The target was a bacterial SCP2 domain-containing protein, and the binder was a 74-residue minibinder.

Target sequence: MSVVRDYFEKTLPANIEADPDKAASIGAVYQFNITGEDAGTWAVDFTADENWVTVGPNADAQCTVIVSGTDFADMISGKLPGPQAFMMGKLKIEGDMGLAMKLGNVLG

Starting binder: QYPNLSERARAFLSLLYDVHRDNPTEQAKKFVREMAKFVQEGELTKSFFGVESEEDFEVIKKELIEVSEELEKQ

Predicted structure:
């Protein structure tokens, strides 16, 4: 089982459902382009009432996160803090950087 | 200067100083400015930076704001 796929398709939707006010505070649409190991594209829509996470791109994404599957796994496990990942060049952000900060508070 | 910093806090500051001193990209500058903004607004936590002590967090906030201000002068 892919750790990345499991996170986007099971863990993250369950976490949003468990605390919808936290997700609603983001109020934005994101895209995650995972490269290398467990590569894939997922979109996360915090403005929705259900089906928050979808497989594939979302043209309405205001912030796109690009990161390898190995580094993403390290981030969600807590081994690699987001700001360090970005400054080390492991994490690339396209679009709204302020939304990237809000994401760090939720996923983190 | 900060003799009791954790390894996590030291790692963050080392990277932050590298951004400041190594002719940073516009995206790196923007990232630092956004972090400083959110820190001043009380929107980021120790967990965001991967540190556990309040002392480490206060050092990180101070240095982040200072570096952000210096980058704006460039």
């Amino acid at each position: 089982m892919s750790v990345v796929r499991d996170y986007f398709e099971k863990t993250l939707p369950a976490n949003i459902e468990a605390d919808p006010d936290k997700a609603a505070s983001i109020g934005a649409v994101y895209q995650f382009n995972i490269t290398g190991e467990d590569a894939g594209t997922w979109a996360v829509d915090f403005t929705a009432d259900e089906n928050w996470v979808t497989v594939g791109p979302n043209a309405d994404a205001q912030c796109t996160v690009i990161v390898s599957g190995t580094d993403f796994a390290d981030m969600i496990s807590g081994k690699l803090p987001g700001p360090q990942a970005f400054m080390m060049g492991k994490l690339k952000i396209e679009g709204d950087m302020g939304l990237a900060m809000k994401l760090g508070n939720v996923l983190g | 200067q900060y003799p009791n910093l954790s390894e996590r806090a030291r790692a963050f500051l080392s990277l932050l100083y590298d951004v400041h001193r190594d002719n940073p990209t516009e995206q790196a500058k923007k990232f630092v400015r956004e972090m400083a903004k959110f820190v001043q607004e009380g929107e980021l936590t120790k967990s965001f930076f991967g540190v556990e002590s309040e002392e480490d967090f206060e050092v990180i906030k101070k240095e982040l704001i200072e570096v952000s201000e210096e980058l704006e002068k460039q």

The site was a mostly helical, methionine-rich surface of the target, with P83, F86, M87, M88, M97 and M101 forming a hydrophobic patch. Binder helix 1 lay along the Q84 and M87 side, helix 2 covered F86, M97 and M101, and the following loop reached P83, G104 and N105. Mutated positions always belong to the binder, and residues numbered 78 or above to the target. All structures and effects on binding were computed rather than measured.

## Variant 1: positions 15, 31 and 34

The mutations were L to F at position 15, F to G at position 31 and E to F at position 34. L15 had packed against target Q84, M87 and M88, F31 against P83, F86, M87, M97 and M101, and E34 against M97 and M101.

The variant ranked lower than the start and was dropped. F15 kept the same partners and F34 met F86 and M97, but G31 only grazed the patch, and binder R8 lost its contacts. Removing the central ring was a likely cost, though it was not tested alone.

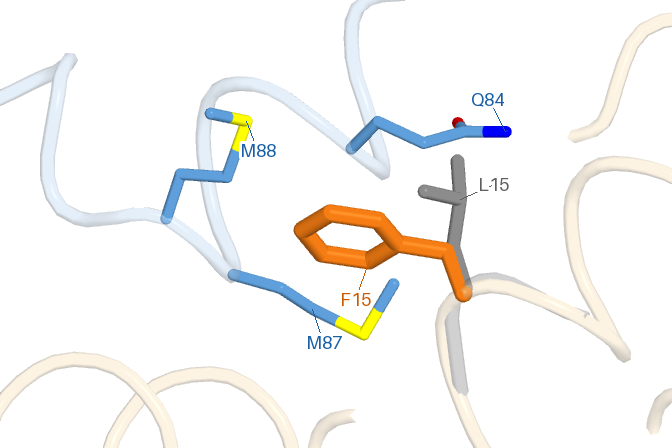
L to F at position 15 near target Q84, M87 and M88, with the old binder laid onto the new pose (old side chain gray, new orange, target residues blue). Throughout, dashed lines are the polar contacts of just the one model drawn; the text counts only contacts that most of the models share.

## Variant 2: positions 12, 45 and 47

This variant combined F to H at position 12, T to S at position 45 and S to K at position 47. F12 had rested on target P83 and M87, T45 had no steady contact, and S47 just brushed G108.

Binding was predicted to strengthen, and this became the working design. H12 packed against Q84 and M87, S45 lightly touched N105, and K47 hydrogen-bonded to the G108 backbone. Histidine may suit a partly polar border, and lysine offers reach, but the credit could not be divided.

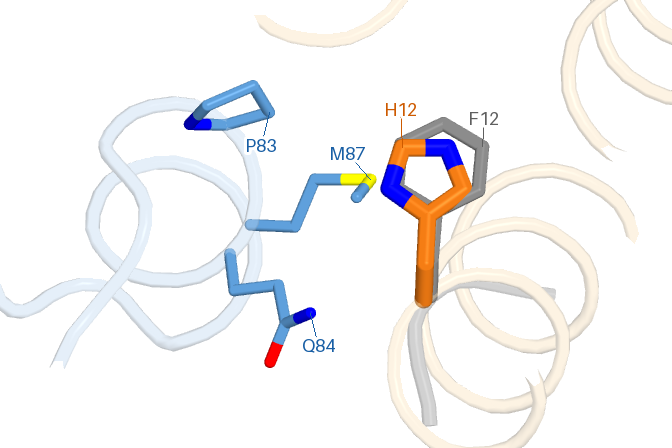
F to H at position 12, with target P83, Q84 and M87.

## Variant 3: position 8

The only mutation was R to M at position 8. R8 had hydrogen-bonded to the target's G78 backbone and, through its own backbone, to Q84.

The ranking was essentially unchanged, so R8 stayed. M8 kept the Q84 bond and packed on P81, but could not bond to G78. Binder H12 left M87 for P81 and P83 and hydrogen-bonded to Q84, which perhaps offset the loss.

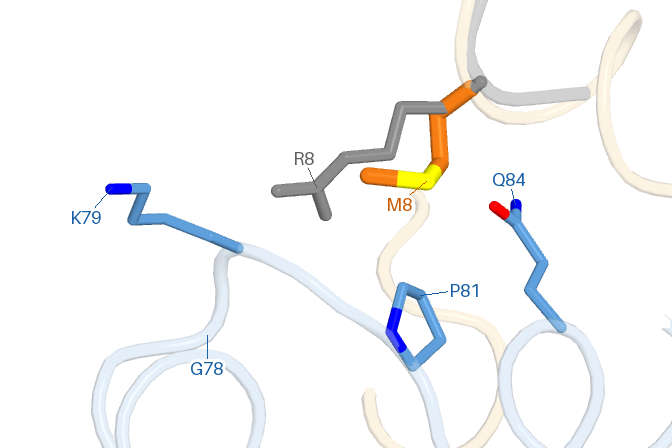
R to M at position 8, with target G78, K79, P81 and Q84.

## Variant 4: positions 12, 15 and 34

Here the mutations were H to D at position 12, L to F at position 15 and E to L at position 34. H12 and L15 had shared target Q84 and M87, L15 also reached M88, and E34 lay on M97 and M101.

The set was expected to reduce affinity sharply and was discarded. No reliable pose emerged. A carboxylate beside M87 could be costly to bury, but that was only an inference.

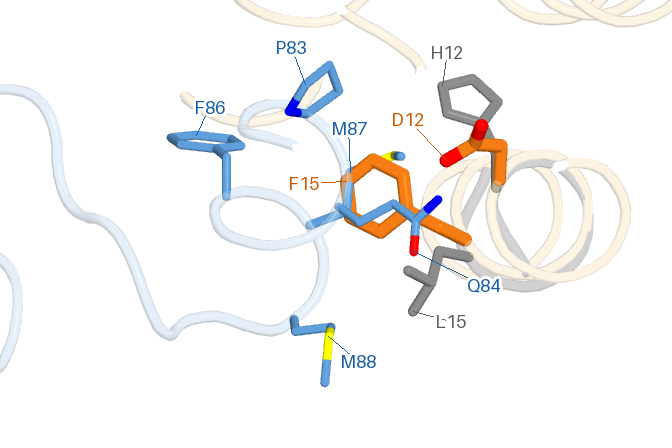
H to D at position 12 and L to F at position 15, laid onto the earlier design's pose, with target P83, Q84, F86, M87 and M88.

## Variant 5: positions 31, 34 and 43

Next came F to Y at position 31, E to I at position 34 and E to D at position 43. F31 had covered target P83, F86, M97 and M101, E34 touched both methionines, and the E43 backbone bonded to N105.

This one ranked far lower and was not kept. Its placement was too uncertain for contacts to explain why. Possibly the tyrosine hydroxyl lacked a partner in the hydrophobic patch, or the branched isoleucine sat poorly in the helix.

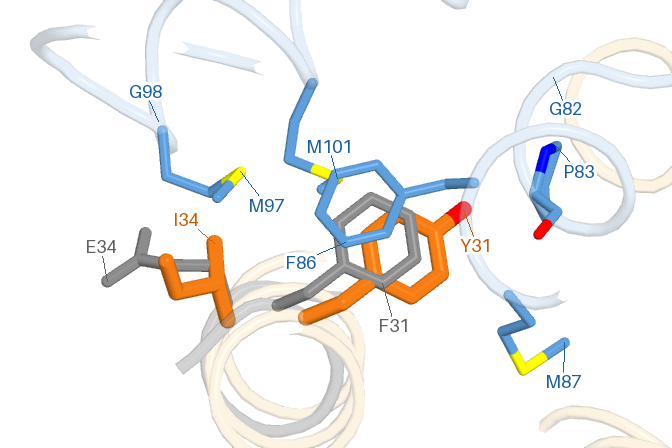
F to Y at position 31 and E to I at position 34, with target P83, F86, M87, M97 and M101.

## Variant 6: positions 15, 34 and 48

The mutations were L to N at position 15, E to Y at position 34 and F to L at position 48. L15 had contacted target Q84, M87 and M88, E34 lay on M97 and M101, and F48 on P83, M101 and G104.

Predicted binding weakened greatly, and the working design stood. With no dependable pose, one could only suspect that N15 and L48 offered too little hydrophobic surface.

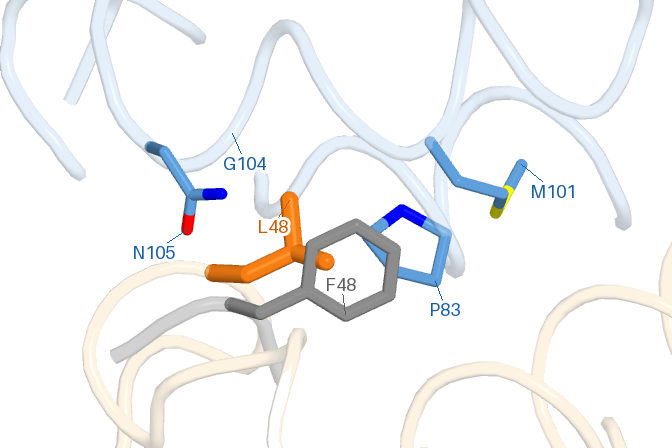
F to L at position 48, with target P83, M101, G104 and N105.

## Variant 7: positions 27, 34 and 43

This variant carried Q to Y at position 27, E to L at position 34 and E to R at position 43. Q27 had packed on target F86 and M97 and hydrogen-bonded to the I93 backbone. E34 lay on M97 and M101, and the E43 backbone bonded to N105.

The combination was expected to enhance affinity and became the working design. Each new residue kept its predecessor's contacts. Elsewhere in the binder, F31 reached I93, L44 and S45 engaged N105, and F38 left K102. Tyrosine and leucine probably matched the nonpolar surface better than glutamine and glutamate, though neither was isolated. L34 had also been in variant 4, so that loss more likely involved position 12 or 15.

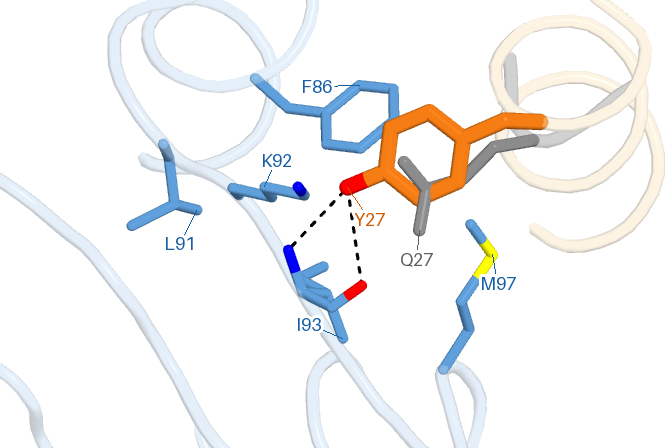
Q to Y at position 27, with target F86, L91, K92, I93 and M97.

## Variant 8: position 49

The mutation was F to I at position 49, where the ring had packed against target P83.

It ranked much lower, so F49 was retained. I49 only skimmed P81, P83 and Q84, while binder F31 lost I93 and M101 and R8 lost P81. A flat ring stacks well on proline and may also have braced its neighbours.

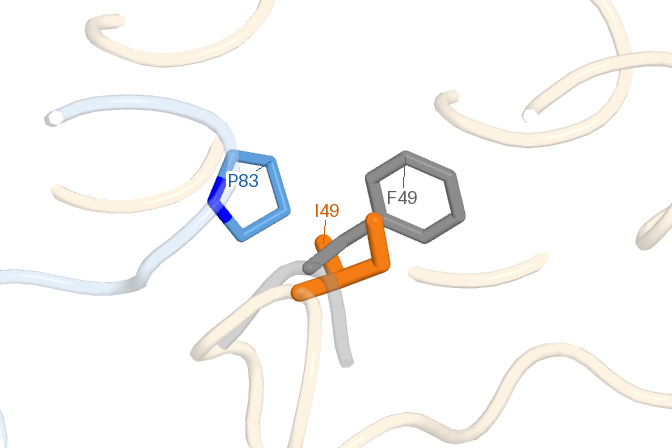
F to I at position 49, with target P83.

## Variant 9: position 16

L to F at position 16 replaced a helix 1 residue that had rested on target M87.

A large drop in affinity was expected, and L16 stayed. Despite its size, F16 hardly touched M87. Binder H12 moved from M87 to P83, F31 traded I93 for M87, and L44 lost N105, although K47 gained a bond to the V106 backbone. The ring probably did not fit and shifted the surrounding packing.

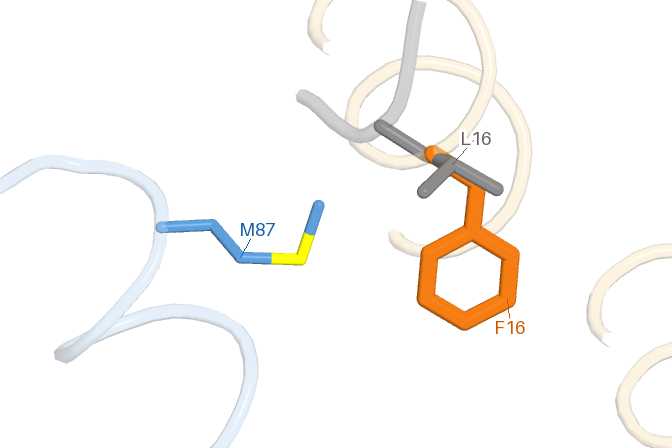
L to F at position 16, with target M87.

## Variant 10: position 44

In the loop, L to N at position 44 changed a side chain that had packed against target N105.

This was predicted to weaken binding substantially and was not adopted. N44 barely reached N105, binder S45 lost its hydrogen bonds there, and K47 came off G108. Although its partner was polar, the leucine seemed to hold the loop in position through its nonpolar shape.

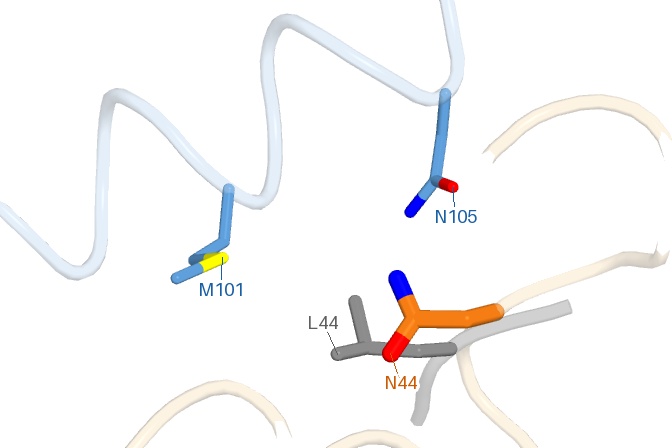
L to N at position 44, with target M101 and N105.

## Variant 11: positions 27, 34 and 43

The mutations were Y to M at position 27, L to N at position 34 and R to I at position 43. Y27 had contacted target F86, M97 and the I93 backbone, L34 covered M97 and M101, and the R43 backbone bonded to N105.

The variant ranked far below the working design and was set aside. No trustworthy pose was found. Methionine could not have kept a side-chain bond to the I93 backbone as readily, and asparagine is a poor partner for methionines, so either may have contributed.

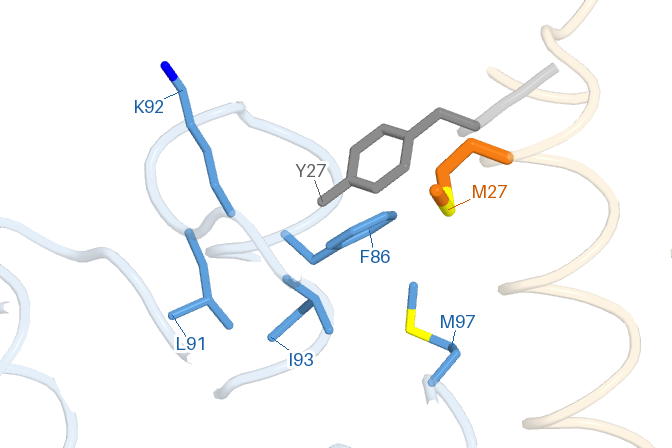
Y to M at position 27, with target F86, L91, K92, I93 and M97.

## Variant 12: position 8

R to M at position 8 was tried on the current working design, where R8 bonded to target G78 and Q84 and packed on P81.

Predicted binding was much weaker, and R8 remained. M8 kept P81 and Q84 but lost G78. Binder H12 again left M87 for P81 and P83, L44 and F48 lost their packing on N105, and K47 came near the like-charged target K22. These loop changes might explain the contrast with variant 3, where the same mutation was neutral in a different background.

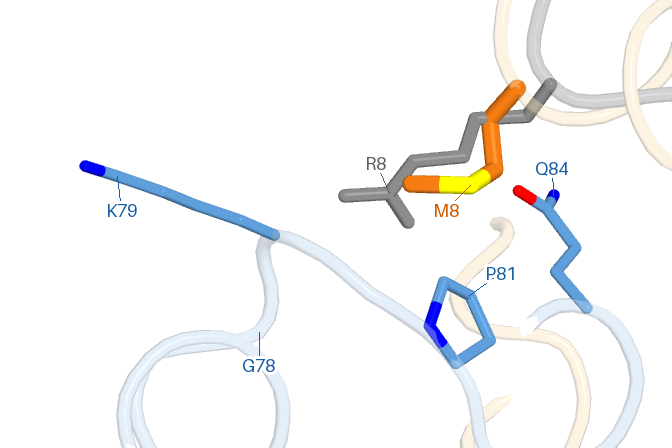
R to M at position 8, with target G78, K79, P81 and Q84.

## Variant 13: positions 27, 30 and 48

This set was Y to D at position 27, K to A at position 30 and F to S at position 48. Y27 had touched target F86, I93 and M97, K30 lay on M97, and F48 spanned P83, M101, G104 and N105.

Affinity was expected to fall steeply, so none was kept. The binder could not be placed with confidence. All three side chains shrank, which plausibly uncovered much of the patch.

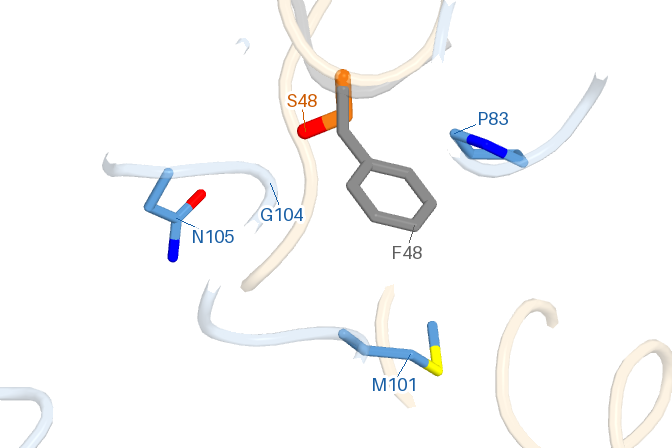
F to S at position 48, with target P83, M101, G104 and N105.

## Variant 14: position 28

The mutation was A to K at position 28, a helix 2 residue that had only grazed target F86.

It ranked higher and became the working design. K28 made just light contact with F86 and M87, so the contacts did not explain the gain. Its long chain may have sheltered the edge of the patch while leaving the charge in water.

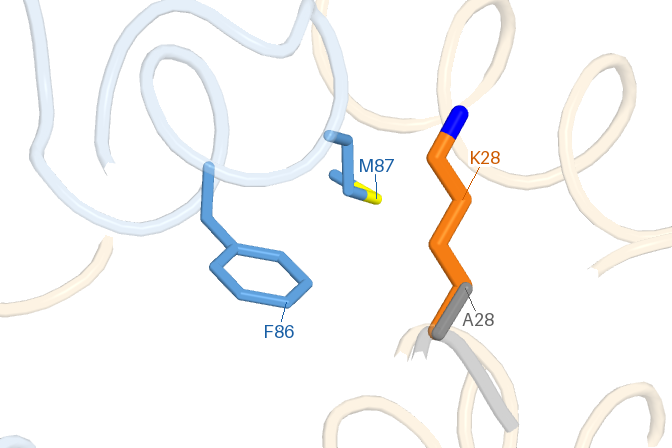
A to K at position 28, with target F86 and M87.

## Variant 15: positions 38, 44 and 48

The mutations were F to H at position 38, L to Y at position 44 and F to V at position 48. F38 had packed on target G98 and M101, L44 on N105, and F48 on P83, M101, G104 and N105.

Together they were predicted to weaken binding and were left out. H38 lost G98, V48 lost M101, and Y44 traded N105 for a hydrogen bond to the M101 backbone. Binder M35 also came off M101, so thinner packing there probably outweighed the new bond.

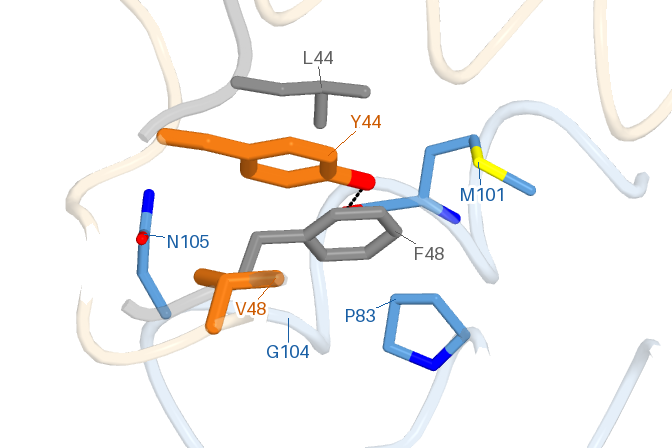
L to Y at position 44 and F to V at position 48, with target P83, M101, G104 and N105.

## Variant 16: positions 35, 44 and 45

This variant had M to V at position 35, L to F at position 44 and S to A at position 45. M35 had bridged target P83 and M101, L44 packed on N105, and S45 bonded to N105 through both backbone and side chain.

It ranked far lower and was dropped. V35 reached only M101, F44 turned to M101, and A45 scarcely touched N105. Losing both the reach to P83 and the loop's hold on N105 was the likely cause.

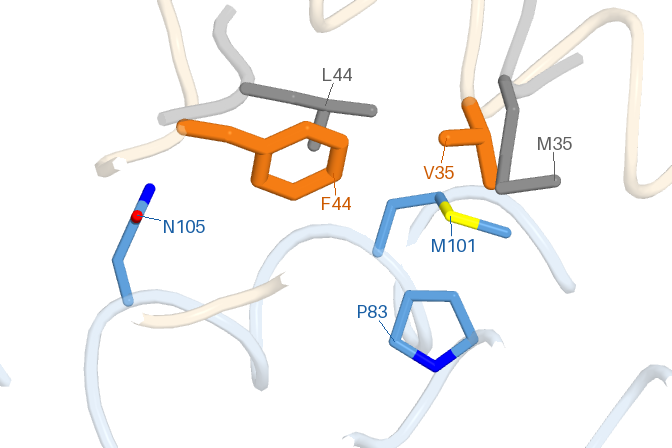
M to V at position 35 and L to F at position 44, with target P83, M101 and N105.

## Variant 17: positions 15, 34 and 44

Here the mutations were L to R at position 15, L to P at position 34 and L to M at position 44. The leucines had packed, respectively, on target Q84, M87 and M88, on M97 and M101, and on N105.

Much lower affinity was expected, and the working design was unchanged. There was no credible pose to inspect. Proline could have broken helix 2, and arginine would have brought charge against the methionines.

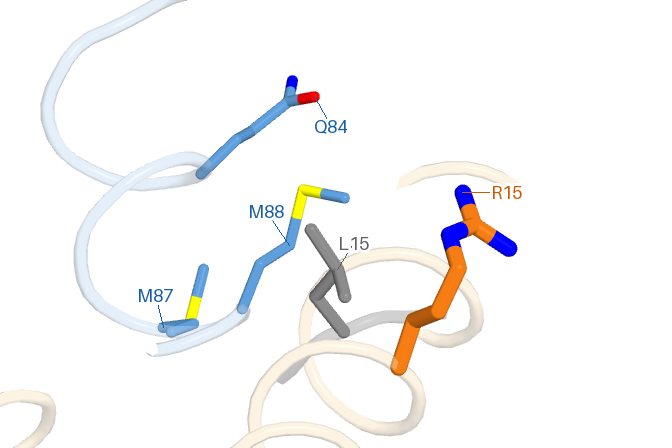
L to R at position 15, laid onto the earlier design's pose, with target Q84, M87 and M88.

## Variant 18: positions 8, 34 and 35

The mutations were R to Y at position 8, L to G at position 34 and M to A at position 35. R8 had contacted target G78, P81 and Q84, L34 covered M97 and M101, and M35 covered P83 and M101.

The prediction was for far weaker binding, and these were not carried forward. The pose was again unresolved. Glycine and alanine presumably left M101 poorly covered, and glycine may have loosened the helix.

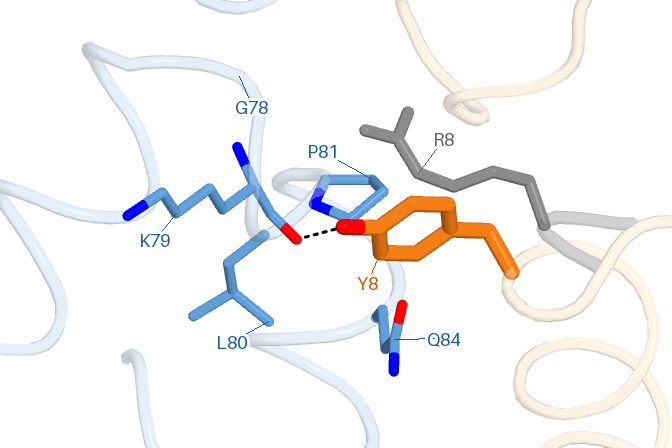
R to Y at position 8, with target G78, K79, L80, P81 and Q84.

## The resulting design

The best design overall was variant 14, which ranked far higher than the start and had a confidently predicted interface. Its new residues were H12, Y27, K28, L34, R43, S45 and K47.

Final binder: QYPNLSERARAHLSLLYDVHRDNPTEYKKKFVRLMAKFVQEGRLSKKFFGVESEEDFEVIKKELIEVSEELEKQ

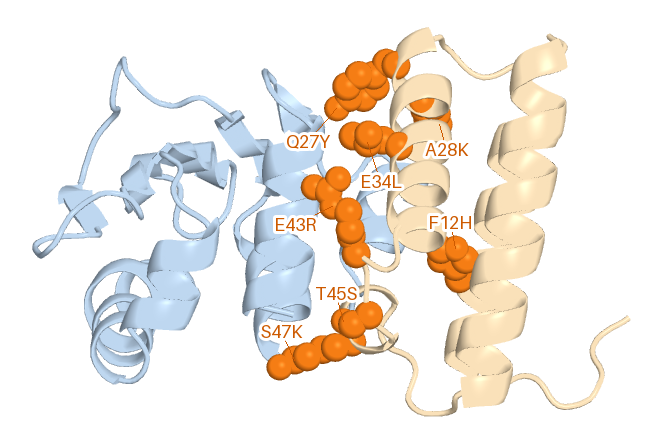
The whole final complex, with the target pale blue, the binder pale orange and side chains that differ from the start as orange spheres.

## What the predictions favored

The predictions favored close hydrophobic cover of target P83, F86, M87, M97 and M101. In the binder, that meant phenylalanine at 31, 38, 48 and 49, leucine at 15, 16 and 34, and methionine at 35. Single mutations supported F49 and L16 directly, while the others were judged only in combinations.

Around the rim, they favored side chains that could both pack and hydrogen-bond: R8 at the target's G78 backbone, Y27 at the I93 backbone, and L44 paired with S45 at N105. Lysine at 28 helped on its own, whereas H12, R43 and K47 arrived only in groups.

The changes to avoid, by these predictions, were shrinking the central side chains, putting a ring at 16 or asparagine at 44, and removing R8 without checking the background. Sets that placed charged or small polar residues on the middle of the patch, or glycine or proline in helix 2, also ranked lower.